The site on this target, a DUF6922 domain-containing protein from the Microgenomates group, poses a mixed chemical problem. Arginines and a glutamine sit beside aromatic and aliphatic side chains on a mostly helical surface, so a binder has to cover nonpolar patches while giving nearby polar groups something in return for the water they lose. All structures and binding effects here are computed, and none is measured.

Target sequence: MIPKRLQGVLWSKRVSKLDKKRDAAYIVHQVLAHGGWQDLGWLIRTYGLGRIKRVFLDNPFRGYRPEKLNFAARILLGLKGFDEGKYGQTQLGRSR

Starting binder sequence: NKKKKILMEMIEEILDNLYLAKALIYTFIKYTDSPSMKEKGKSIKKHIKEAIKIAEKLLEELEKE

The predicted pose of the binder on its target:
């Protein structure tokens, strides 16, 4: 059911032990944060954008790099307003 | 049998790409300010949806065999 190629993205558990319903929050965030183009397509086809948005917003996750968070939330999911501080680390230098 | 499995996996890959493209074009349509570009986006989305229909039918036909 879940493609074996996702094992490199879903590294915390064997893909054969994951359940798409039970583990939705883990799967959604891992694929959004670390997945390639093919993996993102699979995610959208599997859950639909609506479910992905609900899972993303209802289950904040701090695993995103800034550029990945921006792409996932704004470009892919079309979100405008959300609390970015709950999802990733902002790396700000002290110099200006 | 092996050939059929390979074909089904290729169609799944095509579907994954098409679903991603559909999501991206939806966001493009939503946020572009140009009416002309909005209409081009809607046309692209229509063609993506038609391609998805064909690919899903192909997959369904292969699963029957």
């Amino acid at each position: 059911m879940i493609p074996k190629r996702l094992q490199g993205v879903l590294w915390s558990k064997r893909v054969s032990k994951l359940d798409k319903k039970r583990d939705a929050a883990y799967i959604v965030h891992q694929v959004l944060a670390h997945g390639g183009w093919q993996d993102l397509g699979w995610l959208i086809r599997t859950y639909g954008l609506g479910r992905i948005k609900r899972v993303f917003l209802d289950n904040p996750f701090r695993g995103y790099r800034p550029e990945k968070l921006n792409f996932a939330a704004r470009i892919l999911l079309g979100l405008k307003g959300f609390d970015e501080g709950k999802y990733g680390q902002t790396q700000l230098g002290r110099s200006r | 049998n092996k050939k059929k499995k390979i074909l089904m996996e290729m169609i799944e890959e095509i579907l994954d790409n098409l679903y991603l493209a559909k999501a991206l074009i939806y966001t493009f349509i939503k946020y572009t300010d140009s009416p002309s570009m909005k209409e081009k986006g809607k046309s692209i989305k229509k063609h993506i949806k038609e391609a998805i229909k064909i690919a899903e039918k192909l997959l369904e036909e292969l699963e029957k065999e």

The binder has 65 residues and meets the target with its first helix. Each variant is built on, and compared with, the reference, meaning the best design so far. Substitutions are always in the binder.

## Variant 1: position 16

Asp16→Val is predicted to diminish binding sharply. In the reference, Asp16 forms salt bridges with the target's Arg5 and Arg45 and rests against its Gln38, Gly41 and Trp42. With valine, no reliable bound arrangement emerges. A plausible reason is that a branched hydrocarbon offers the arginines neither charge nor hydrogen bonds.

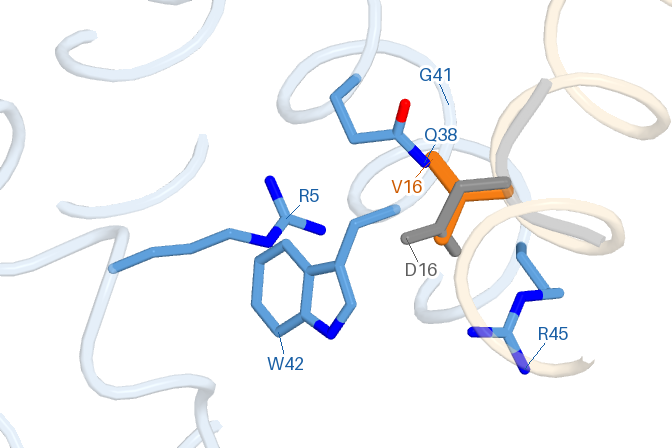
Asp16→Val overlaid on the reference pose, with the old side chain in gray, the new one in orange, and target Arg5, Gln38, Gly41, Trp42 and Arg45 in blue. Only one of the repeated predictions is pictured each time, with dashes for its possible hydrogen bonds; only those that persist from model to model count as bonds in the text.

## Variant 2: positions 24 and 31

Leu24→Ile with Tyr31→Phe leaves predicted binding about level. Position 24 trades the target's Trp37 for its Ile75 and Leu76. Lacking a hydroxyl, Phe31 loses the hydrogen bond to the backbone of target Gly78, but stays against that residue and reaches Lys80. Binder Asp16 adds a hydrogen bond to target Gln38. Gains and losses may cancel, and the reference stays.

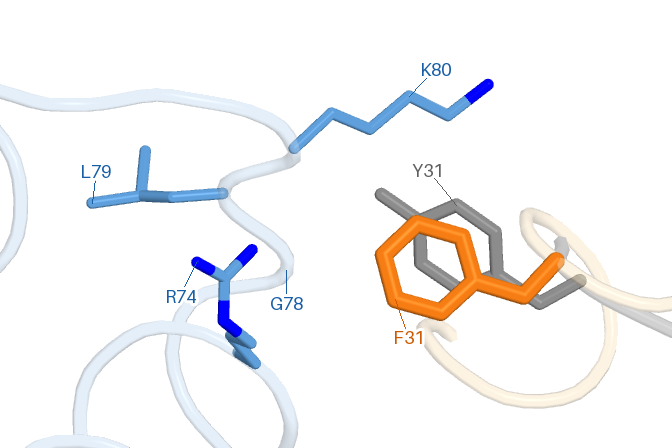
Tyr31→Phe beside target Arg74, Gly78, Leu79 and Lys80.

## Variant 3: positions 13, 15 and 23

Combining Glu13→Leu, Leu15→Glu and Ala23→Val gives a variant that underperforms badly in silico. The original residues lie against the target's Gln38, Arg45 and Ile44/Leu49 pair, respectively, and the variant cannot be placed with confidence. Valine may crowd a space that suits alanine, though either of the other substitutions could be responsible.

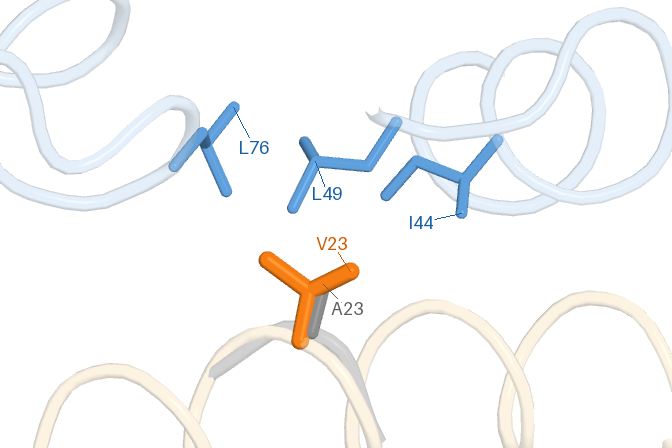
Ala23→Val with target Ile44, Leu49 and Leu76.

## Variant 4: positions 12, 13 and 17

Glu12→Lys, Glu13→Pro and Asn17→Asp together underperform in silico. Position 12 loses its backbone hydrogen bond to target Arg45, and position 13 loosens its contact with target Gln38, which position 17 only grazes before and after. Lysine brings positive charge near an arginine, and proline lacks the amide hydrogen that a helix needs, so either could contribute.

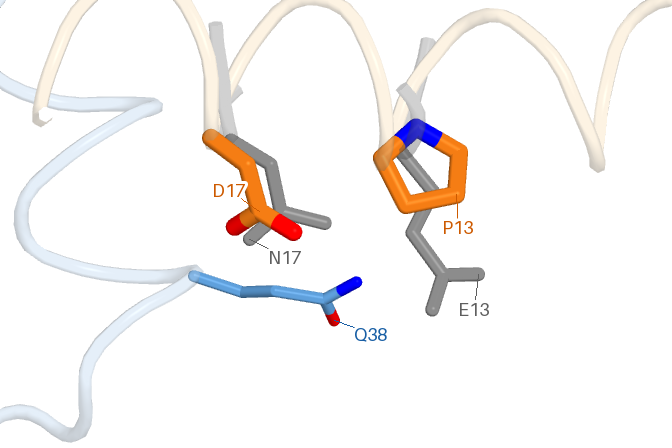
Asn17→Asp and Glu13→Pro near target Gln38.

## Variant 5: positions 19 and 20

With Tyr19→Lys and Leu20→Gln, predicted binding falls steeply. In the reference, Tyr19 covers the target's Ile44 and Arg45, while Leu20 meets its Trp37. The variant's binding mode is unresolved. Both replacements put polar ends where there was ring or hydrocarbon surface, and the lysine may also repel Arg45.

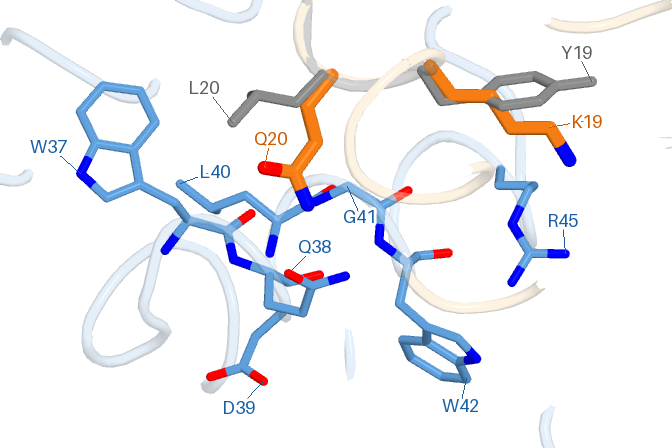
Leu20→Gln and Tyr19→Lys overlaid on the reference pose, with target residues including Trp37, Leu40, Gly41 and Arg45.

## Variant 6: position 16

Asp16→Gln is predicted to diminish binding. Glutamine stays against the target's Gly41 and Trp42 but loses the salt bridges and the contact with Gln38. Binder Glu13 also leaves target Gln38, while binder Tyr26 gains target Leu49. Since a polar amide does not suffice here, aspartate's charge, its shorter reach or both appear to matter.

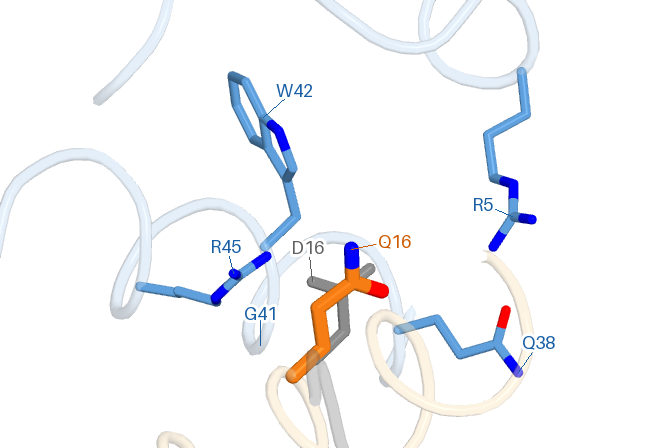
Asp16→Gln among target Arg5, Gln38, Gly41, Trp42 and Arg45.

## Variant 7: positions 16 and 23

The pair Asp16→Ser and Ala23→Asp underperforms by a wide margin in silico, and yields no trustworthy complex. The carboxylate disappears from beside the target's arginines, and another appears where alanine met the target's Ile44 and Leu49. Either an abandoned salt bridge or a charge pressed against hydrocarbon could be costly.

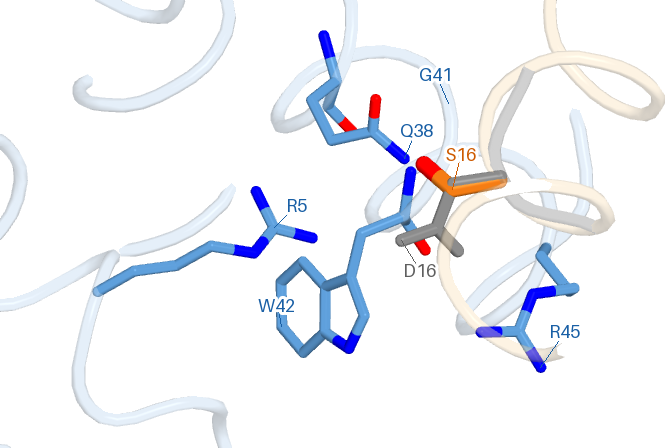
Asp16→Ser overlaid on the reference pose, near target Arg5, Gln38, Trp42 and Arg45.

## Variant 8: position 15

Leu15→Ile outperforms the reference in silico and is carried forward. Both isomers lie against target Arg45, whose methylene chain offers nonpolar surface, and binder Asp16 gains a hydrogen bond to target Gln38. Branching nearer the backbone may adjust the local fit. However, that bond also appears in variant 2 without a net benefit, so the contacts explain the gain only partly.

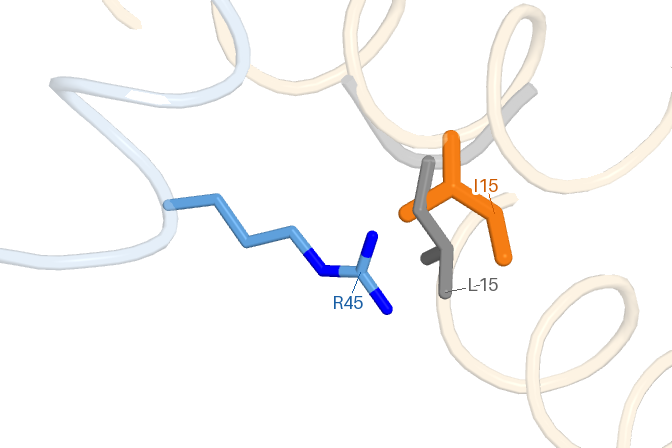
Leu15→Ile next to target Arg45.

## Variant 9: positions 27, 31 and 37

Thr27→Val, Tyr31→His and Met37→Lys are jointly predicted to diminish binding. Valine resembles threonine in shape but has no hydroxyl, and the hydrogen bond to the backbone of target Ile75 disappears, leaving only glancing contacts. Tyr31, which in this reference bonds to the backbone of target Arg74, gives way to a histidine that keeps target Gly78 but loses Arg74 and Lys80. Binder position 37, on the second helix, makes no lasting contact either way. The lost backbone bonds are a possible cause.

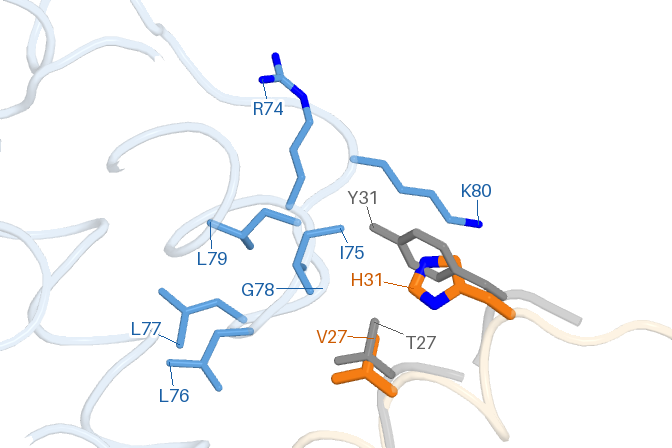
Thr27→Val and Tyr31→His along the target stretch from Arg74 to Lys80.

## Variant 10: positions 8, 13 and 27

A variant carrying Met8→Ile, Glu13→Ala and Thr27→Asn underperforms in silico. Position 8 has no steady target partner, and Ala13 still meets target Gln38. Asn27 hydrogen-bonds to the backbone of target Ile75 and Leu76 but gives up threonine's close packing with Ile75. Binder Leu24 picks up that isoleucine, while binder Tyr19 loses target Ile44. An added hydrogen bond evidently does not guarantee a better prediction.

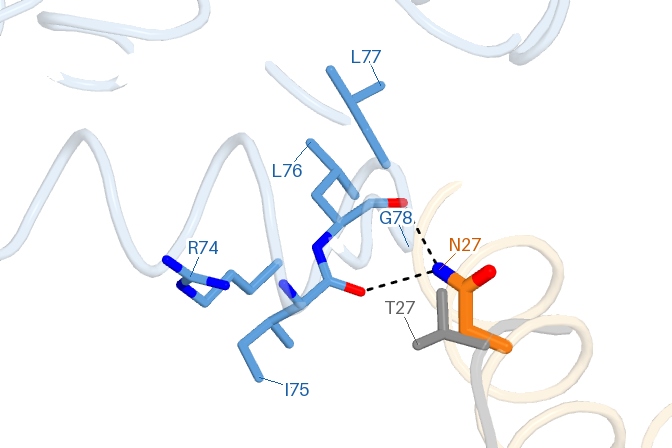
Thr27→Asn facing the target stretch from Arg74 to Gly78.

## Variant 11: positions 13 and 27

Glu13→Ala with Thr27→Gln is predicted to boost binding, and this becomes the reference. Ala13 keeps its contact with target Gln38. Gln27 leaves target Ile75 to hydrogen-bond with the backbone of Leu76 and Leu77, and also nestles against Leu76. Binder Leu20 and Tyr26 gain target Ile44 and Leu49, respectively, while Tyr19 loses Ile44 and Tyr31 loses Lys80.

Variant 10 shares Ala13, which suggests that glutamine's longer reach suits this helix end better than asparagine's. That variant also carries Ile8, however, so the comparison is imperfect.

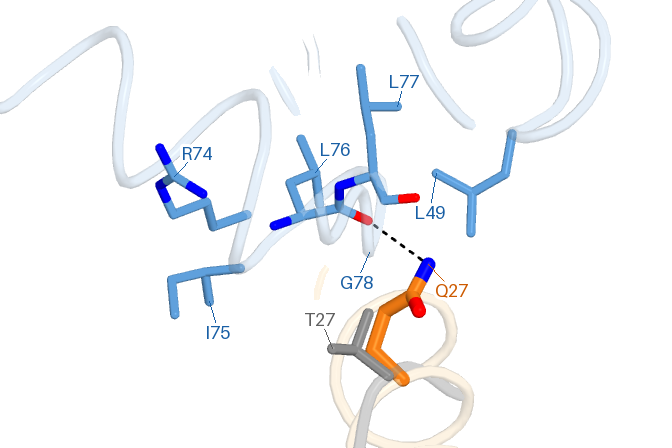
Thr27→Gln with target Leu49 and the stretch from Arg74 to Gly78.

## Variant 12: positions 12 and 20

For Glu12→Met plus Leu20→Met, the model predicts greatly diminished binding. Position 12, by now only brushing the target's Gln38 and Arg45, loses the arginine, as does binder Ile15. Met20 keeps target Trp37 and exchanges Ile44 for Leu40, Phe71 and Leu76. That broader reach does not explain the decline; weakened cover over Arg45 or the cost of ordering flexible methionines might.

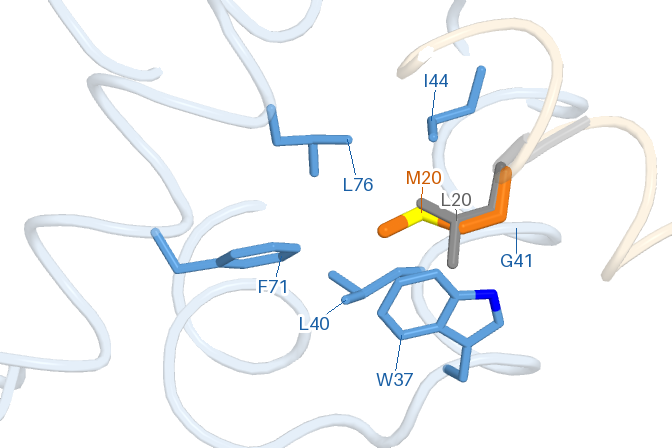
Leu20→Met among target Trp37, Leu40, Ile44, Phe71 and Leu76.

## Variant 13: positions 57 and 64

Lys57→Glu and Lys64→Ala make little difference in silico, and neither is kept. Both sit on the binder's second helix, with no persistent target contact before or after. Making this remote surface more negative seems to matter little.

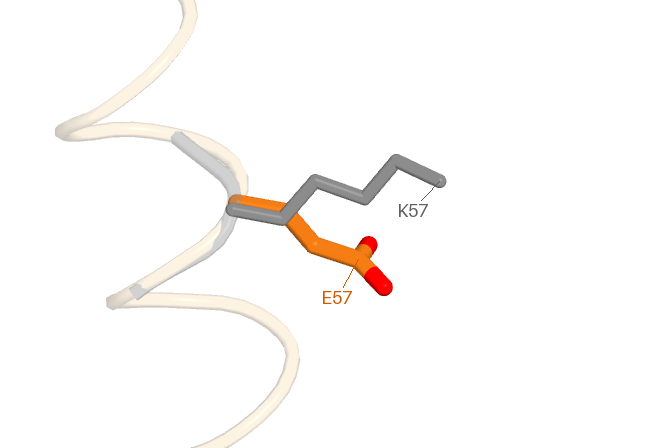
Lys57→Glu, with no target residue near enough to be drawn.

## Variant 14: positions 16 and 19

Introducing Asp16→Asn and Tyr19→Gln is predicted to diminish binding substantially. Asparagine keeps aspartate's packing partners and hydrogen-bonds to target Arg45, but the salt bridges and the hydrogen bond to target Gln38 are gone. Gln19 meets the target's Gly41 and Arg45 without a ring to spread over them. The result fits a need for charge at position 16, although the missing tyrosine may share the blame.

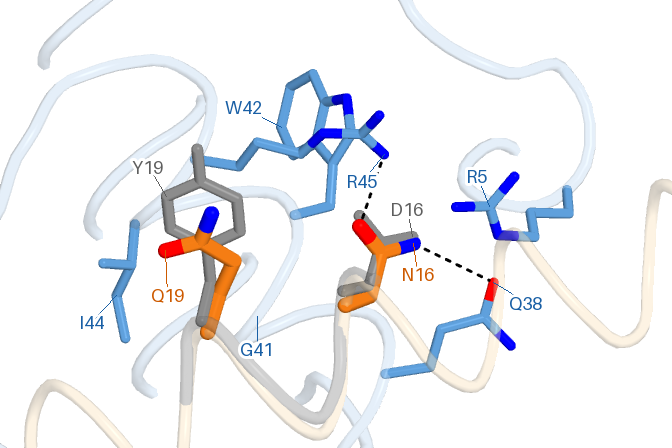
Asp16→Asn and Tyr19→Gln near target Arg5, Gln38, Gly41, Ile44 and Arg45.

## Variant 15: positions 12 and 47

Glu12→Asn with His47→Asn performs on a par with the reference in silico. Asn12 turns a marginal contact into a hydrogen bond with target Arg45, and binder Tyr19 regains target Ile44. Position 47, on the binder's second helix, has no steady partner in either form. The new contacts bring no clear net benefit, so the reference stands.

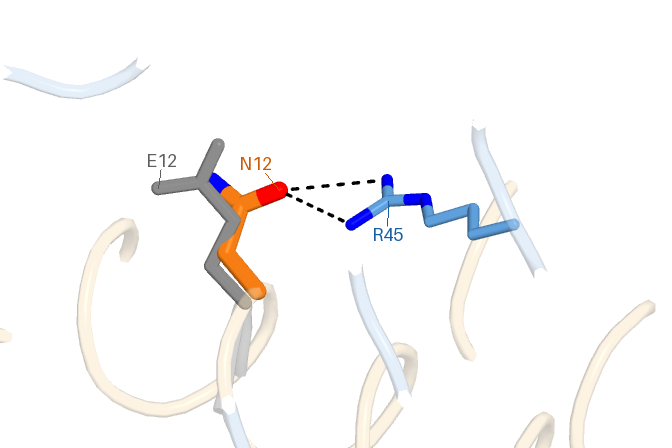
Glu12→Asn beside target Arg45.

## Variant 16: positions 19, 20 and 27

The set Tyr19→Asp, Leu20→Asn and Gln27→Leu underperforms severely in silico, with no dependable placement on the target. It removes the ring over target Arg45, the hydrocarbon against target Trp37 and Ile44, and the amide bonded to the backbone of target Leu76 and Leu77. Each position receives very different chemistry, and their effects cannot be separated.

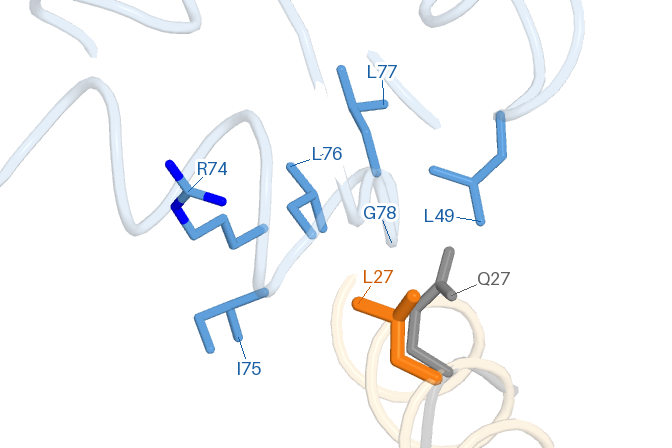
Gln27→Leu overlaid on the reference pose, with target Leu49 and the stretch from Arg74 to Gly78.

## Variant 17: positions 12 and 27

When Glu12→Tyr accompanies Gln27→Glu, predicted binding drops far below that of the reference. Tyr12 merely skims target Gln38. Glu27 loses the backbone hydrogen bonds and lies against target Gly78 instead, while binder Ile15, Leu24 and Tyr26 lose target Arg45, Leu76 and Leu49, respectively. Unlike glutamine, charged glutamate cannot donate hydrogen bonds to backbone carbonyls, which may explain part of the loss.

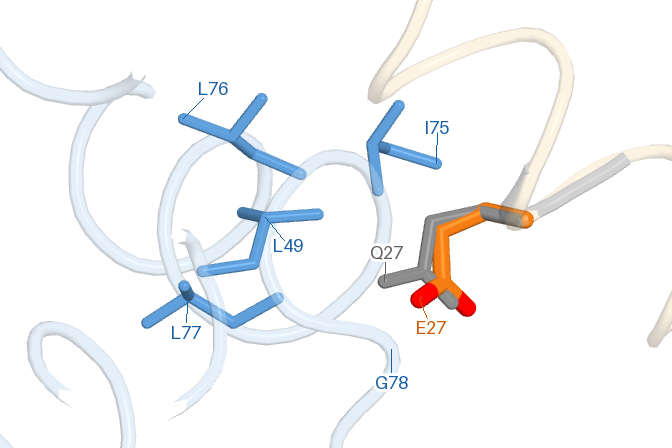
Gln27→Glu near target Leu49, Ile75, Leu76, Leu77 and Gly78.

## Variant 18: positions 12, 17 and 31

Glu12→Asn, Asn17→Tyr and Tyr31→Phe together outperform the reference in silico, and all are carried forward. Asn12 makes backbone and side-chain hydrogen bonds with target Arg45. Tyr17 settles against the target's Trp37 and Gln38, which asparagine hardly reached. Position 31 now has no steady contact with either ring, and target Ile44 passes from binder Leu20 to Tyr19.

Asn12 and Phe31 each appeared in a neutral variant, so the added aromatic surface at position 17 is an attractive explanation, though it is not tested alone.

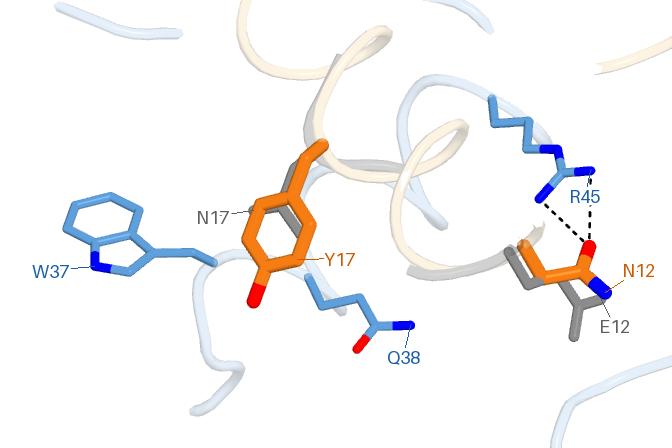
Asn17→Tyr and Glu12→Asn with target Trp37, Gln38 and Arg45.

## Variant 19: position 16

Asp16→Ile underperforms heavily in silico and produces no credible bound model. Like valine, isoleucine can neither pair with the target's Arg5 and Arg45 nor hydrogen-bond to its Gln38. The substitutions accumulated elsewhere apparently cannot make up for the missing carboxylate.

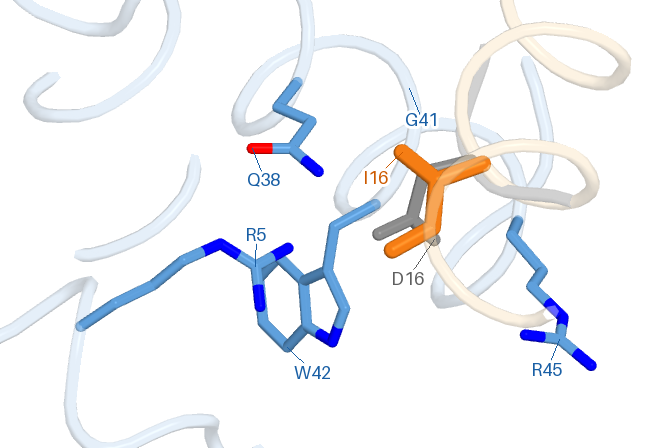
Asp16→Ile overlaid on the reference pose, among target Arg5, Gln38, Gly41, Trp42 and Arg45.

## The resulting design

Variant 18 is the best design overall. It carries Glu12→Asn, Glu13→Ala, Leu15→Ile, Asn17→Tyr, Thr27→Gln and Tyr31→Phe, far outperforms the starting binder in silico, and has a confidently modelled interface.

Final binder sequence: NKKKKILMEMINAIIDYLYLAKALIYQFIKFTDSPSMKEKGKSIKKHIKEAIKIAEKLLEELEKE

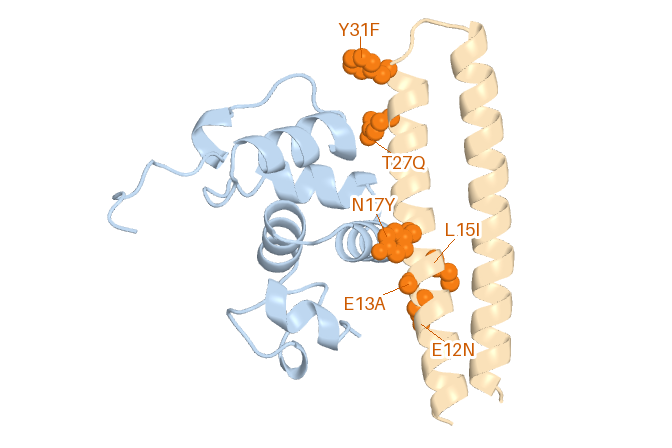
The whole final complex, with the target in pale blue, the binder in pale orange, and side chains that differ from the start as orange spheres.

## What the predictions favor

The clearest preference is for aspartate at binder position 16, paired with the target's Arg5 and Arg45. Every replacement tried is neutral in charge and fares worse, including those tested alone. Around Arg45, the predictions favor isoleucine over leucine at binder position 15 and accommodate a hydrogen-bonding asparagine at 12.

Other preferences are inferred from combined substitutions. Along the middle of the binder helix, the favored pattern is aromatic or aliphatic: Tyr17 and Leu20 against target Trp37, Tyr19 over target Ile44 and Arg45, a small Ala23 at target Ile44 and Leu49, Leu24 at target Leu76, and Tyr26 at target Leu49. Binder position 27 appears best served by glutamine, a neutral hydrogen-bond donor long enough to reach the backbone of target Leu76 and Leu77. Binder Lys30 remains close to the like charge of target Lys53, an untested liability.

The predictions argue against removing the charge at binder position 16, replacing Tyr19 or Leu20 with nonaromatic polar residues, enlarging Ala23, or putting an acid or a pure hydrocarbon at 27. They favor matching each side chain's charge, length and hydrogen bonding to its patch of the target over simply adding contacts.